A tryptophan on a short helix marks one end of this site on the CRISPR-associated endoribonuclease Cas2 from Thermoprotei. Beside it runs a largely hydrophobic sheet, with aspartates at the far edge. The binder is a three-helix minibinder of 90 residues. Every structure and binding outcome here is a computed prediction, not a measurement.

Target sequence: MVRVVVVYDIHDDEKRLRLAAKLKSIGLSRIQRSAFTGKLDSQRLKDLYRICEYFASDDRDIIHVFTLCGYDWSRRRAFGTYREVEQNVVIF

Starting binder: NDDADADASPEERRVIRLVVRIGQIALAMRRQARAWLRALGGTRPVRRFQRALRRHLARMTRPGISIRRMLRAFRRLQRAFRRLVRAVNS

The binder's helix 1 runs from target Trp73 across Val5, Val7 and Phe66 to Asp9 and Asp59. Helix 2 lies against target His64 and Phe66, and helix 3 meets the target's C-terminal stretch. Each variant is made from, and compared with, the best design so far, called the template.

## Variant 1: V20Y and Q24I

With V20Y and Q24I in helix 1, predicted binding is essentially unchanged. Tyr20 keeps the valine's contact with target Ala35 and reaches Ile31 and Gln32, while binder position 24 stays peripheral. Binder Met60 and Met70 lose hydrophobic contacts, perhaps offsetting the gain. The starting design remains the template.

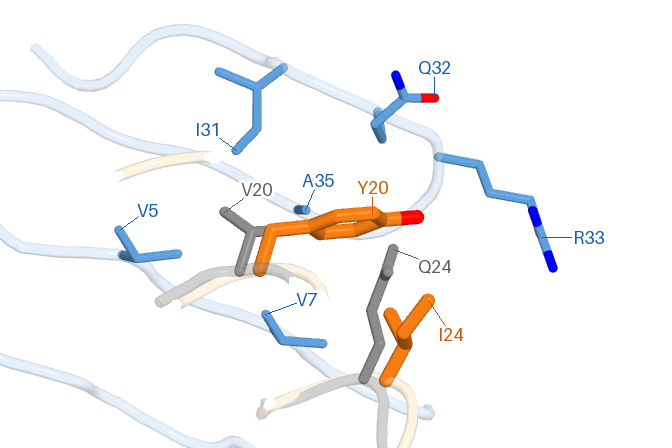
V20Y and Q24I near target Val7, Ile31, Gln32 and Ala35, with old side chains gray, new ones orange and target residues blue. In every panel, a dashed line is a polar contact in that particular model; some don't hold up in repeat predictions, and the text doesn't count them.

## Variant 2: D2S and R31Y

Pairing D2S in the N-terminal loop with R31Y in helix 1 reduces predicted binding. No reliable pose emerges. Binder Asp2 only grazes the target in the template, whereas Arg31 forms a salt bridge with target Asp9. Tyrosine cannot supply that charge, making it the likelier cause.

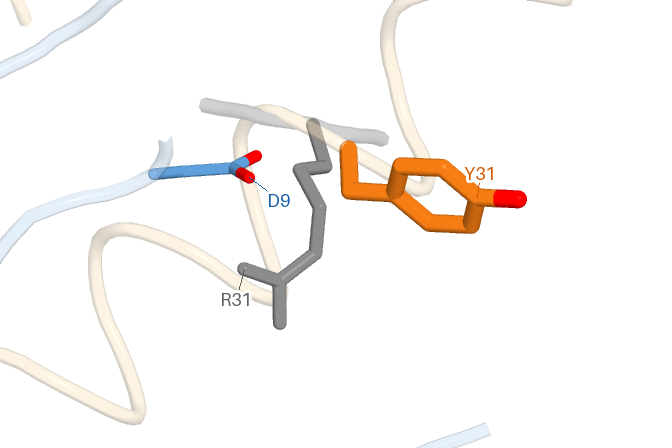
R31Y beside target Asp9.

## Variant 3: L18M and V19R

The helix 1 replacements L18M and V19R greatly reduce predicted binding, and the binder cannot be placed with confidence. In the template, Leu18 rests on target Tyr82 and Val19 sits among target Val5, Phe66 and Leu68. Burying a long, charged arginine there is probably the larger cost.

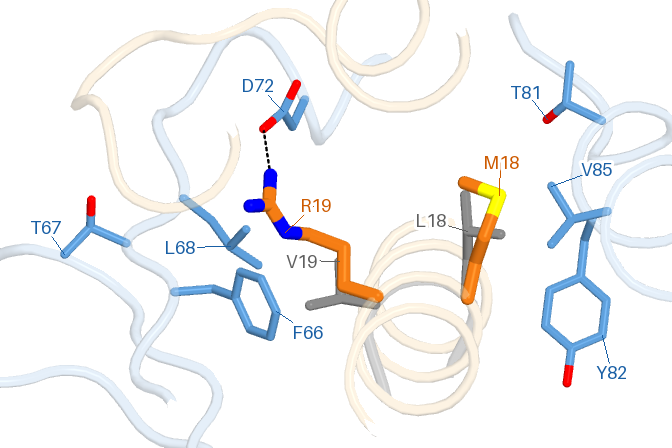
V19R and L18M with target Phe66, Leu68, Tyr82 and Val85.

## Variant 4: E11D, I25V and F74L

Together, E11D and I25V in helix 1 and F74L in helix 3 improve predicted binding. The smaller side chains give up contacts with target Arg75, Val89 and Val85, respectively. The binder shifts, its Asp7 pairing with target Arg3 and its Leu57 and Thr61 reaching target Ile91 and Val89. The benefit may lie in this reseating, though no single replacement can be credited. All three enter the template.

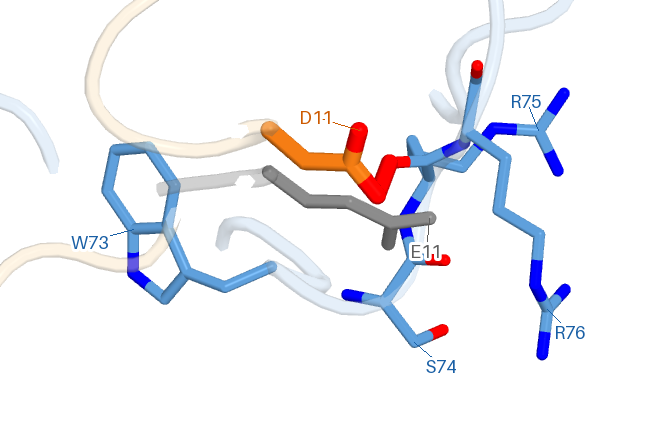
E11D near target Trp73, Arg75 and Arg76.

## Variant 5: D11E and R30I

After D11E and R30I, both in helix 1, predicted binding is improved. The restored Glu11 only brushes target Trp73. Ile30 lies against target Ile62, which is all the arginine does in this template. Binder Met60 gains target Phe66 and Val89, which may help, but the replaced residues' own contacts explain little. This becomes the template.

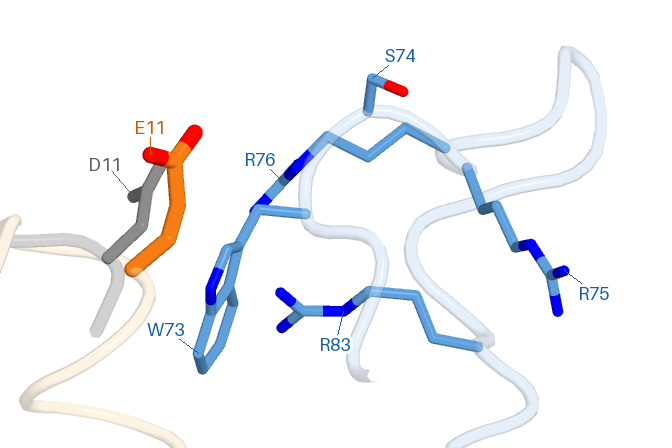
D11E near target Trp73, Arg75, Arg76 and Arg83.

## Variant 6: A4G and L74F

Combining A4G in the N-terminal loop with L74F in helix 3 sharply reduces predicted binding. Gly4 loses the alanine's backbone hydrogen bond to target Ser29 and its contact with Ile31, while neither residue at binder position 74 holds a steady contact. A more flexible loop or the bulkier ring could underlie the accompanying shift in pose.

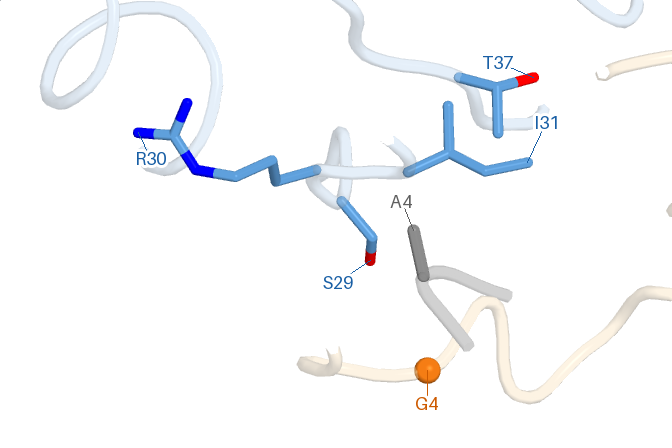
A4G beside target Ser29, Arg30 and Ile31.

## Variant 7: I30R and L53Y

With I30R in helix 1 and L53Y in helix 2, predicted binding is greatly improved. In a shifted pose, binder Arg30 still touches target Ile62 and also hydrogen-bonds to the backbone of Asp59 and Arg60. Where Leu53 has no steady partner, Tyr53 leans on target His64 and hydrogen-bonds to it. Both side chains offer a nonpolar surface with a polar tip, which plausibly suits this edge of the sheet. Both are carried forward.

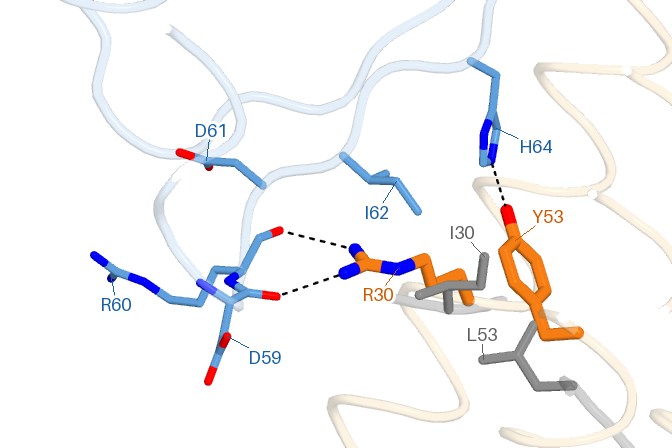
I30R and L53Y with target Asp59, Arg60, Ile62 and His64.

## Variant 8: R21M and Y53N

Making R21M in helix 1 and Y53N in helix 2 leaves predicted binding much reduced. Met21 drops the arginine's contact with target Val89, and Asn53 appears too short to reach target His64. As the binder moves, its Arg30 also loses its hydrogen bonds to the target backbone.

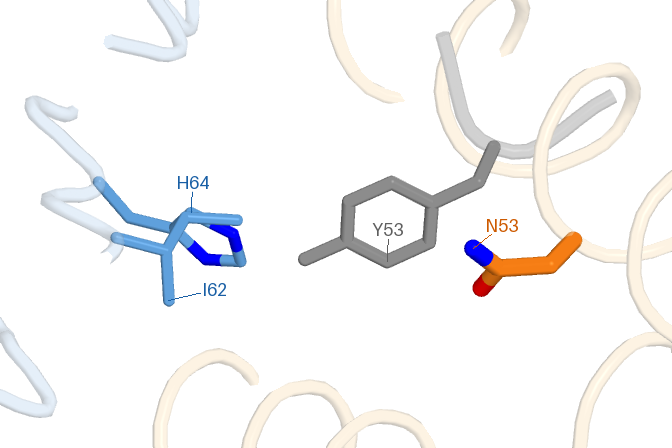
Y53N near target Ile62 and His64.

## Variant 9: A8T and V19W

A8T in the N-terminal loop and V19W in helix 1 reduce predicted binding. Thr8 gains a hydrogen bond to target Arg3, but binder Asp5 loses its salt bridge there. Trp19 keeps target Phe66 and trades Val5 for Leu68 and Gln87. The pose changes, suggesting that the indole is too large for the valine's place.

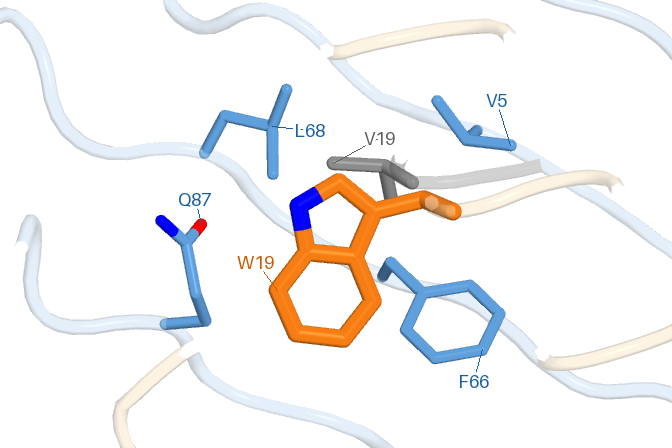
V19W among target Val5, Phe66, Leu68 and Gln87.

## Variant 10: Q24L and P63Q

When Q24L in helix 1 accompanies P63Q in the loop after helix 2, predicted binding is reduced. Leu24 meets target Val7 and Gln63 meets target Thr67, so local contact actually grows. The cost may come from losing the proline's rigidity, or the bond from binder Arg30 to the backbone of target Arg60.

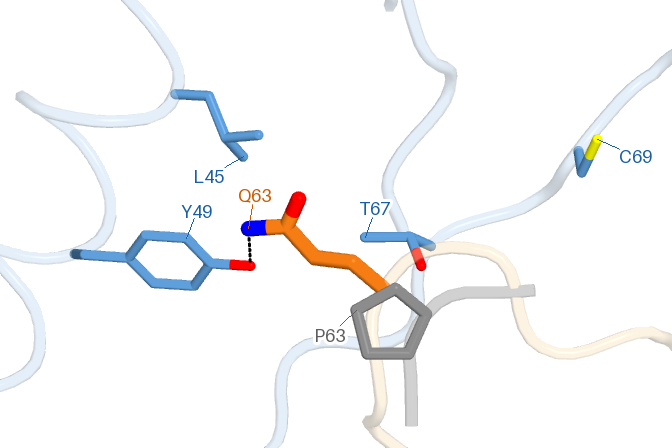
P63Q near target Tyr49, Thr67 and Cys69.

## Variant 11: E11V, E12T and R34N

Three helix 1 replacements, E11V, E12T and R34N, lower predicted binding. Val11 settles against target Trp73 as Thr12 largely withdraws from it. The short Asn34 loses the arginine's hydrogen bond to the backbone of target Asp59, and in the altered pose binder Tyr53 no longer rests on target His64. Any of these losses could contribute.

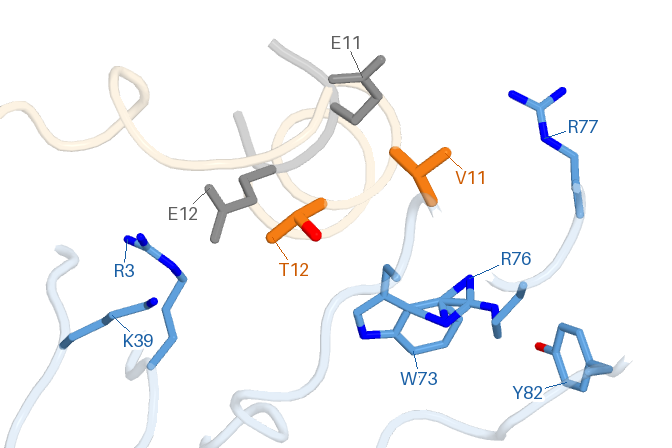
E12T and E11V near target Arg3, Lys39 and Trp73.

## Variant 12: D5A, L18F and P63R

With D5A and P63R in the loops and L18F in helix 1, predicted binding is reduced. Ala5 cannot keep the salt bridge to target Arg3, Phe18 leaves target Tyr82 and Val85 for Phe79, and Arg63 stays marginal. The binder shifts and its Arg34 and Tyr53 lose hydrogen bonds, so the damage seems widely spread.

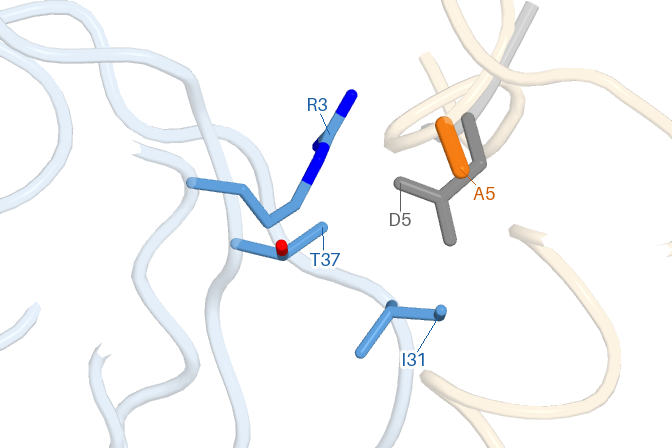
D5A near target Arg3, Ile31 and Thr37.

## Variant 13: Q24F and R31N

Q24F and R31N in helix 1 bring a large reduction in predicted binding. Unlike the loosely engaged glutamine, Phe24 covers target Val7, Gln32, Ser34 and Ala35. Asn31 keeps only a hydrogen bond to target Asp9 in place of the salt bridge. As with R31Y, the missing charge is a reasonable suspect, though crowding by the new ring is also possible.

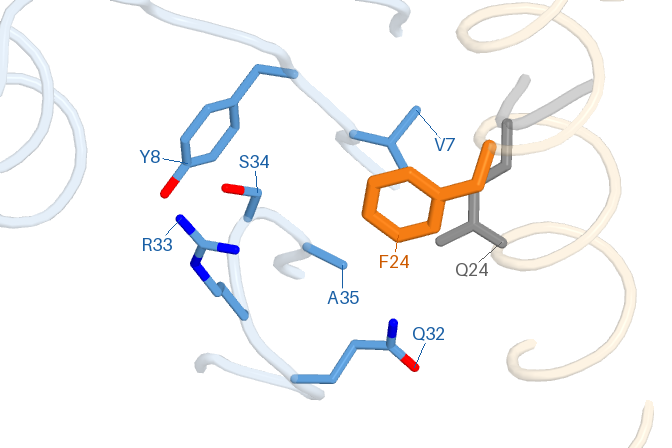
Q24F with target Val7, Gln32, Ser34 and Ala35.

## Variant 14: I16M and Q78N

For I16M in helix 1 with Q78N in helix 3, predicted binding is strongly reduced. Met16 keeps target Thr37 and exchanges Arg3 for Val5, while Asn78 picks up target Phe92. These modest changes do not account for so large an effect, although flexible methionine may fit the sheet less snugly than isoleucine.

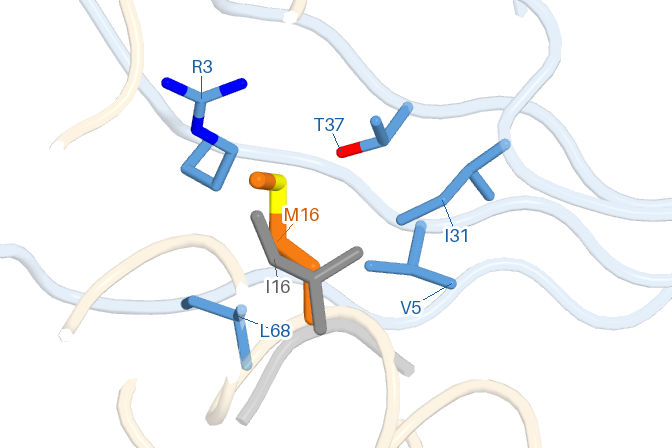
I16M among target Arg3, Val5 and Thr37.

## Variant 15: A4D and E11D

A4D in the N-terminal loop and E11D in helix 1 leave predicted binding about the same. Both positions sit at the fringe, where Asp4 skims target Ser29 and Asp11 loses a faint contact with target Trp73. Binder Val15 also parts from target Tyr71, so that loss, common among the poorer variants, probably does not explain them. The template stays as it is.

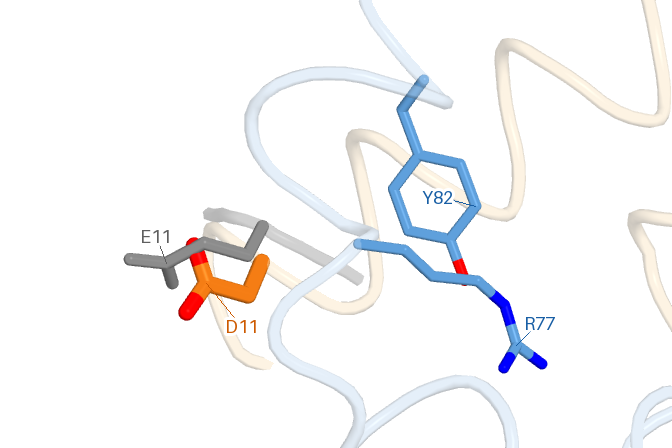
E11D near target Arg77 and Tyr82.

## Variant 16: D5N and R30S

With D5N in the N-terminal loop and R30S in helix 1, predicted binding falls steeply. Neutral Asn5 touches target Ile31 instead of pairing with Arg3. Ser30 hardly reaches target Ile62 and makes none of the arginine's bonds to Asp59 and Arg60. Polar anchors go at both ends of helix 1, and their shares cannot be separated.

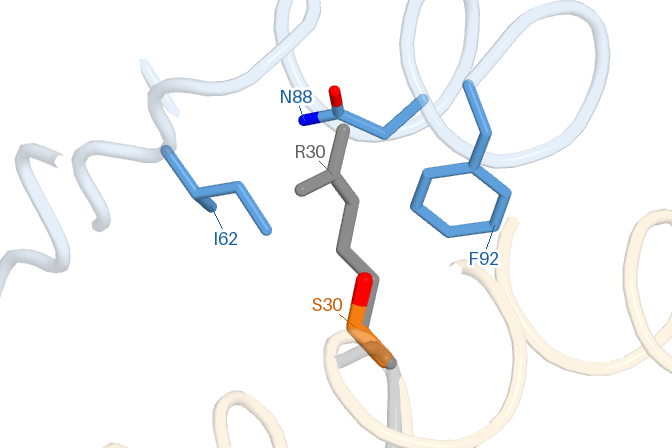
R30S with target Ile62, Asn88 and Phe92, the old binder superimposed on the new pose.

## Variant 17: A4N and G23Y

Introducing A4N in the N-terminal loop and G23Y in helix 1 greatly reduces predicted binding. Position 4 remains peripheral. Tyr23 presses against target Val7, His64, Phe66 and Val89, but the binder moves and its Val19 loses target Val5. Since aspartate appears tolerated at position 4, the likelier explanation is that tyrosine wedges apart surfaces that glycine lets approach.

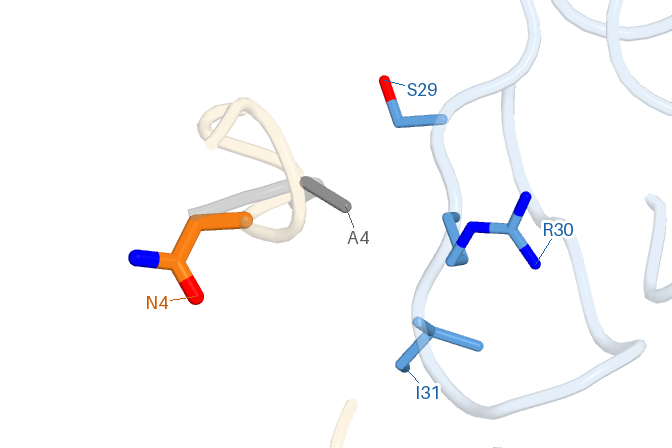
A4N beside target Ser29, Arg30 and Ile31.

## Variant 18: E12K, M60L and R62Q

With E12K in helix 1, M60L in helix 2 and R62Q in the following loop, predicted binding is much reduced. Lys12 still lies on target Trp73 but reverses the charge near several basic target residues. Leu60 retains little of the methionine's contact with target Phe66, and Gln62 loses a glancing one with target Thr67. Repulsion and poorer packing may both contribute to the shifted pose.

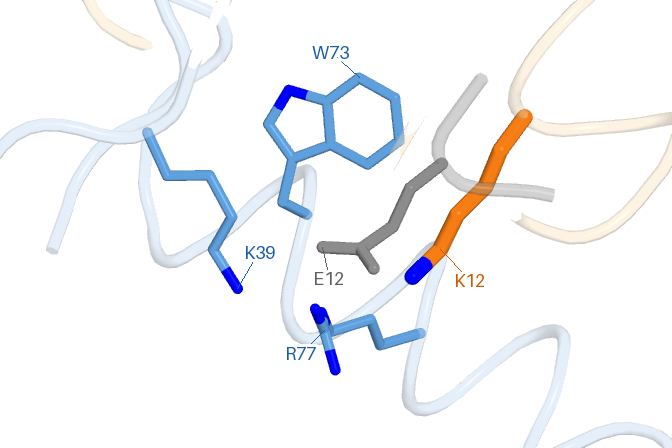
E12K near target Lys39, Trp73 and Arg77.

## What the target wants

The best design is variant 7, whose predicted binding is greatly improved over the start, with a confidently modelled interface. Its net replacements are I25V, L53Y and F74L.

Final binder: NDDADADASPEERRVIRLVVRIGQVALAMRRQARAWLRALGGTRPVRRFQRAYRRHLARMTRPGISIRRMLRALRRLQRAFRRLVRAVNS

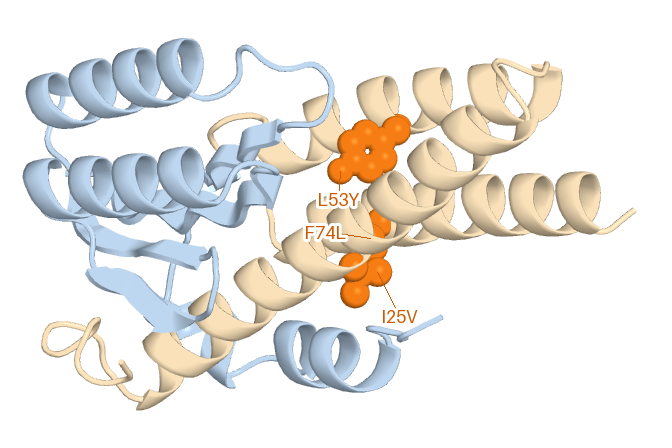
The final complex, with the target pale blue, the binder pale orange and side chains that differ from the start as orange spheres.

Because replacements always come in groups, preferences at single positions are inferences. The predictions favor a compact nonpolar face on helix 1, with Ile16, Val19 and Leu27 against the target's sheet, Leu18 against target Tyr82 and Val85, and little bulk at binder position 23. On helix 2 they favor Tyr53 at target His64 and Met60 at target Phe66. The smaller Val25 and Leu74 accompany the better-seated binder.

Around this core, they favor an acidic binder residue at 5 for target Arg3, arginine at 31 for target Asp9, and arginines at 30 and 34 where they can reach the backbone around target Asp59. Binder positions 4 and 11 seem to accept aspartate, and position 20 tyrosine. The changes to avoid are charge or bulk at 19, a large ring at 23, a short side chain at 53 and removal of the polar anchors, whose loss added contact elsewhere does not appear to repay.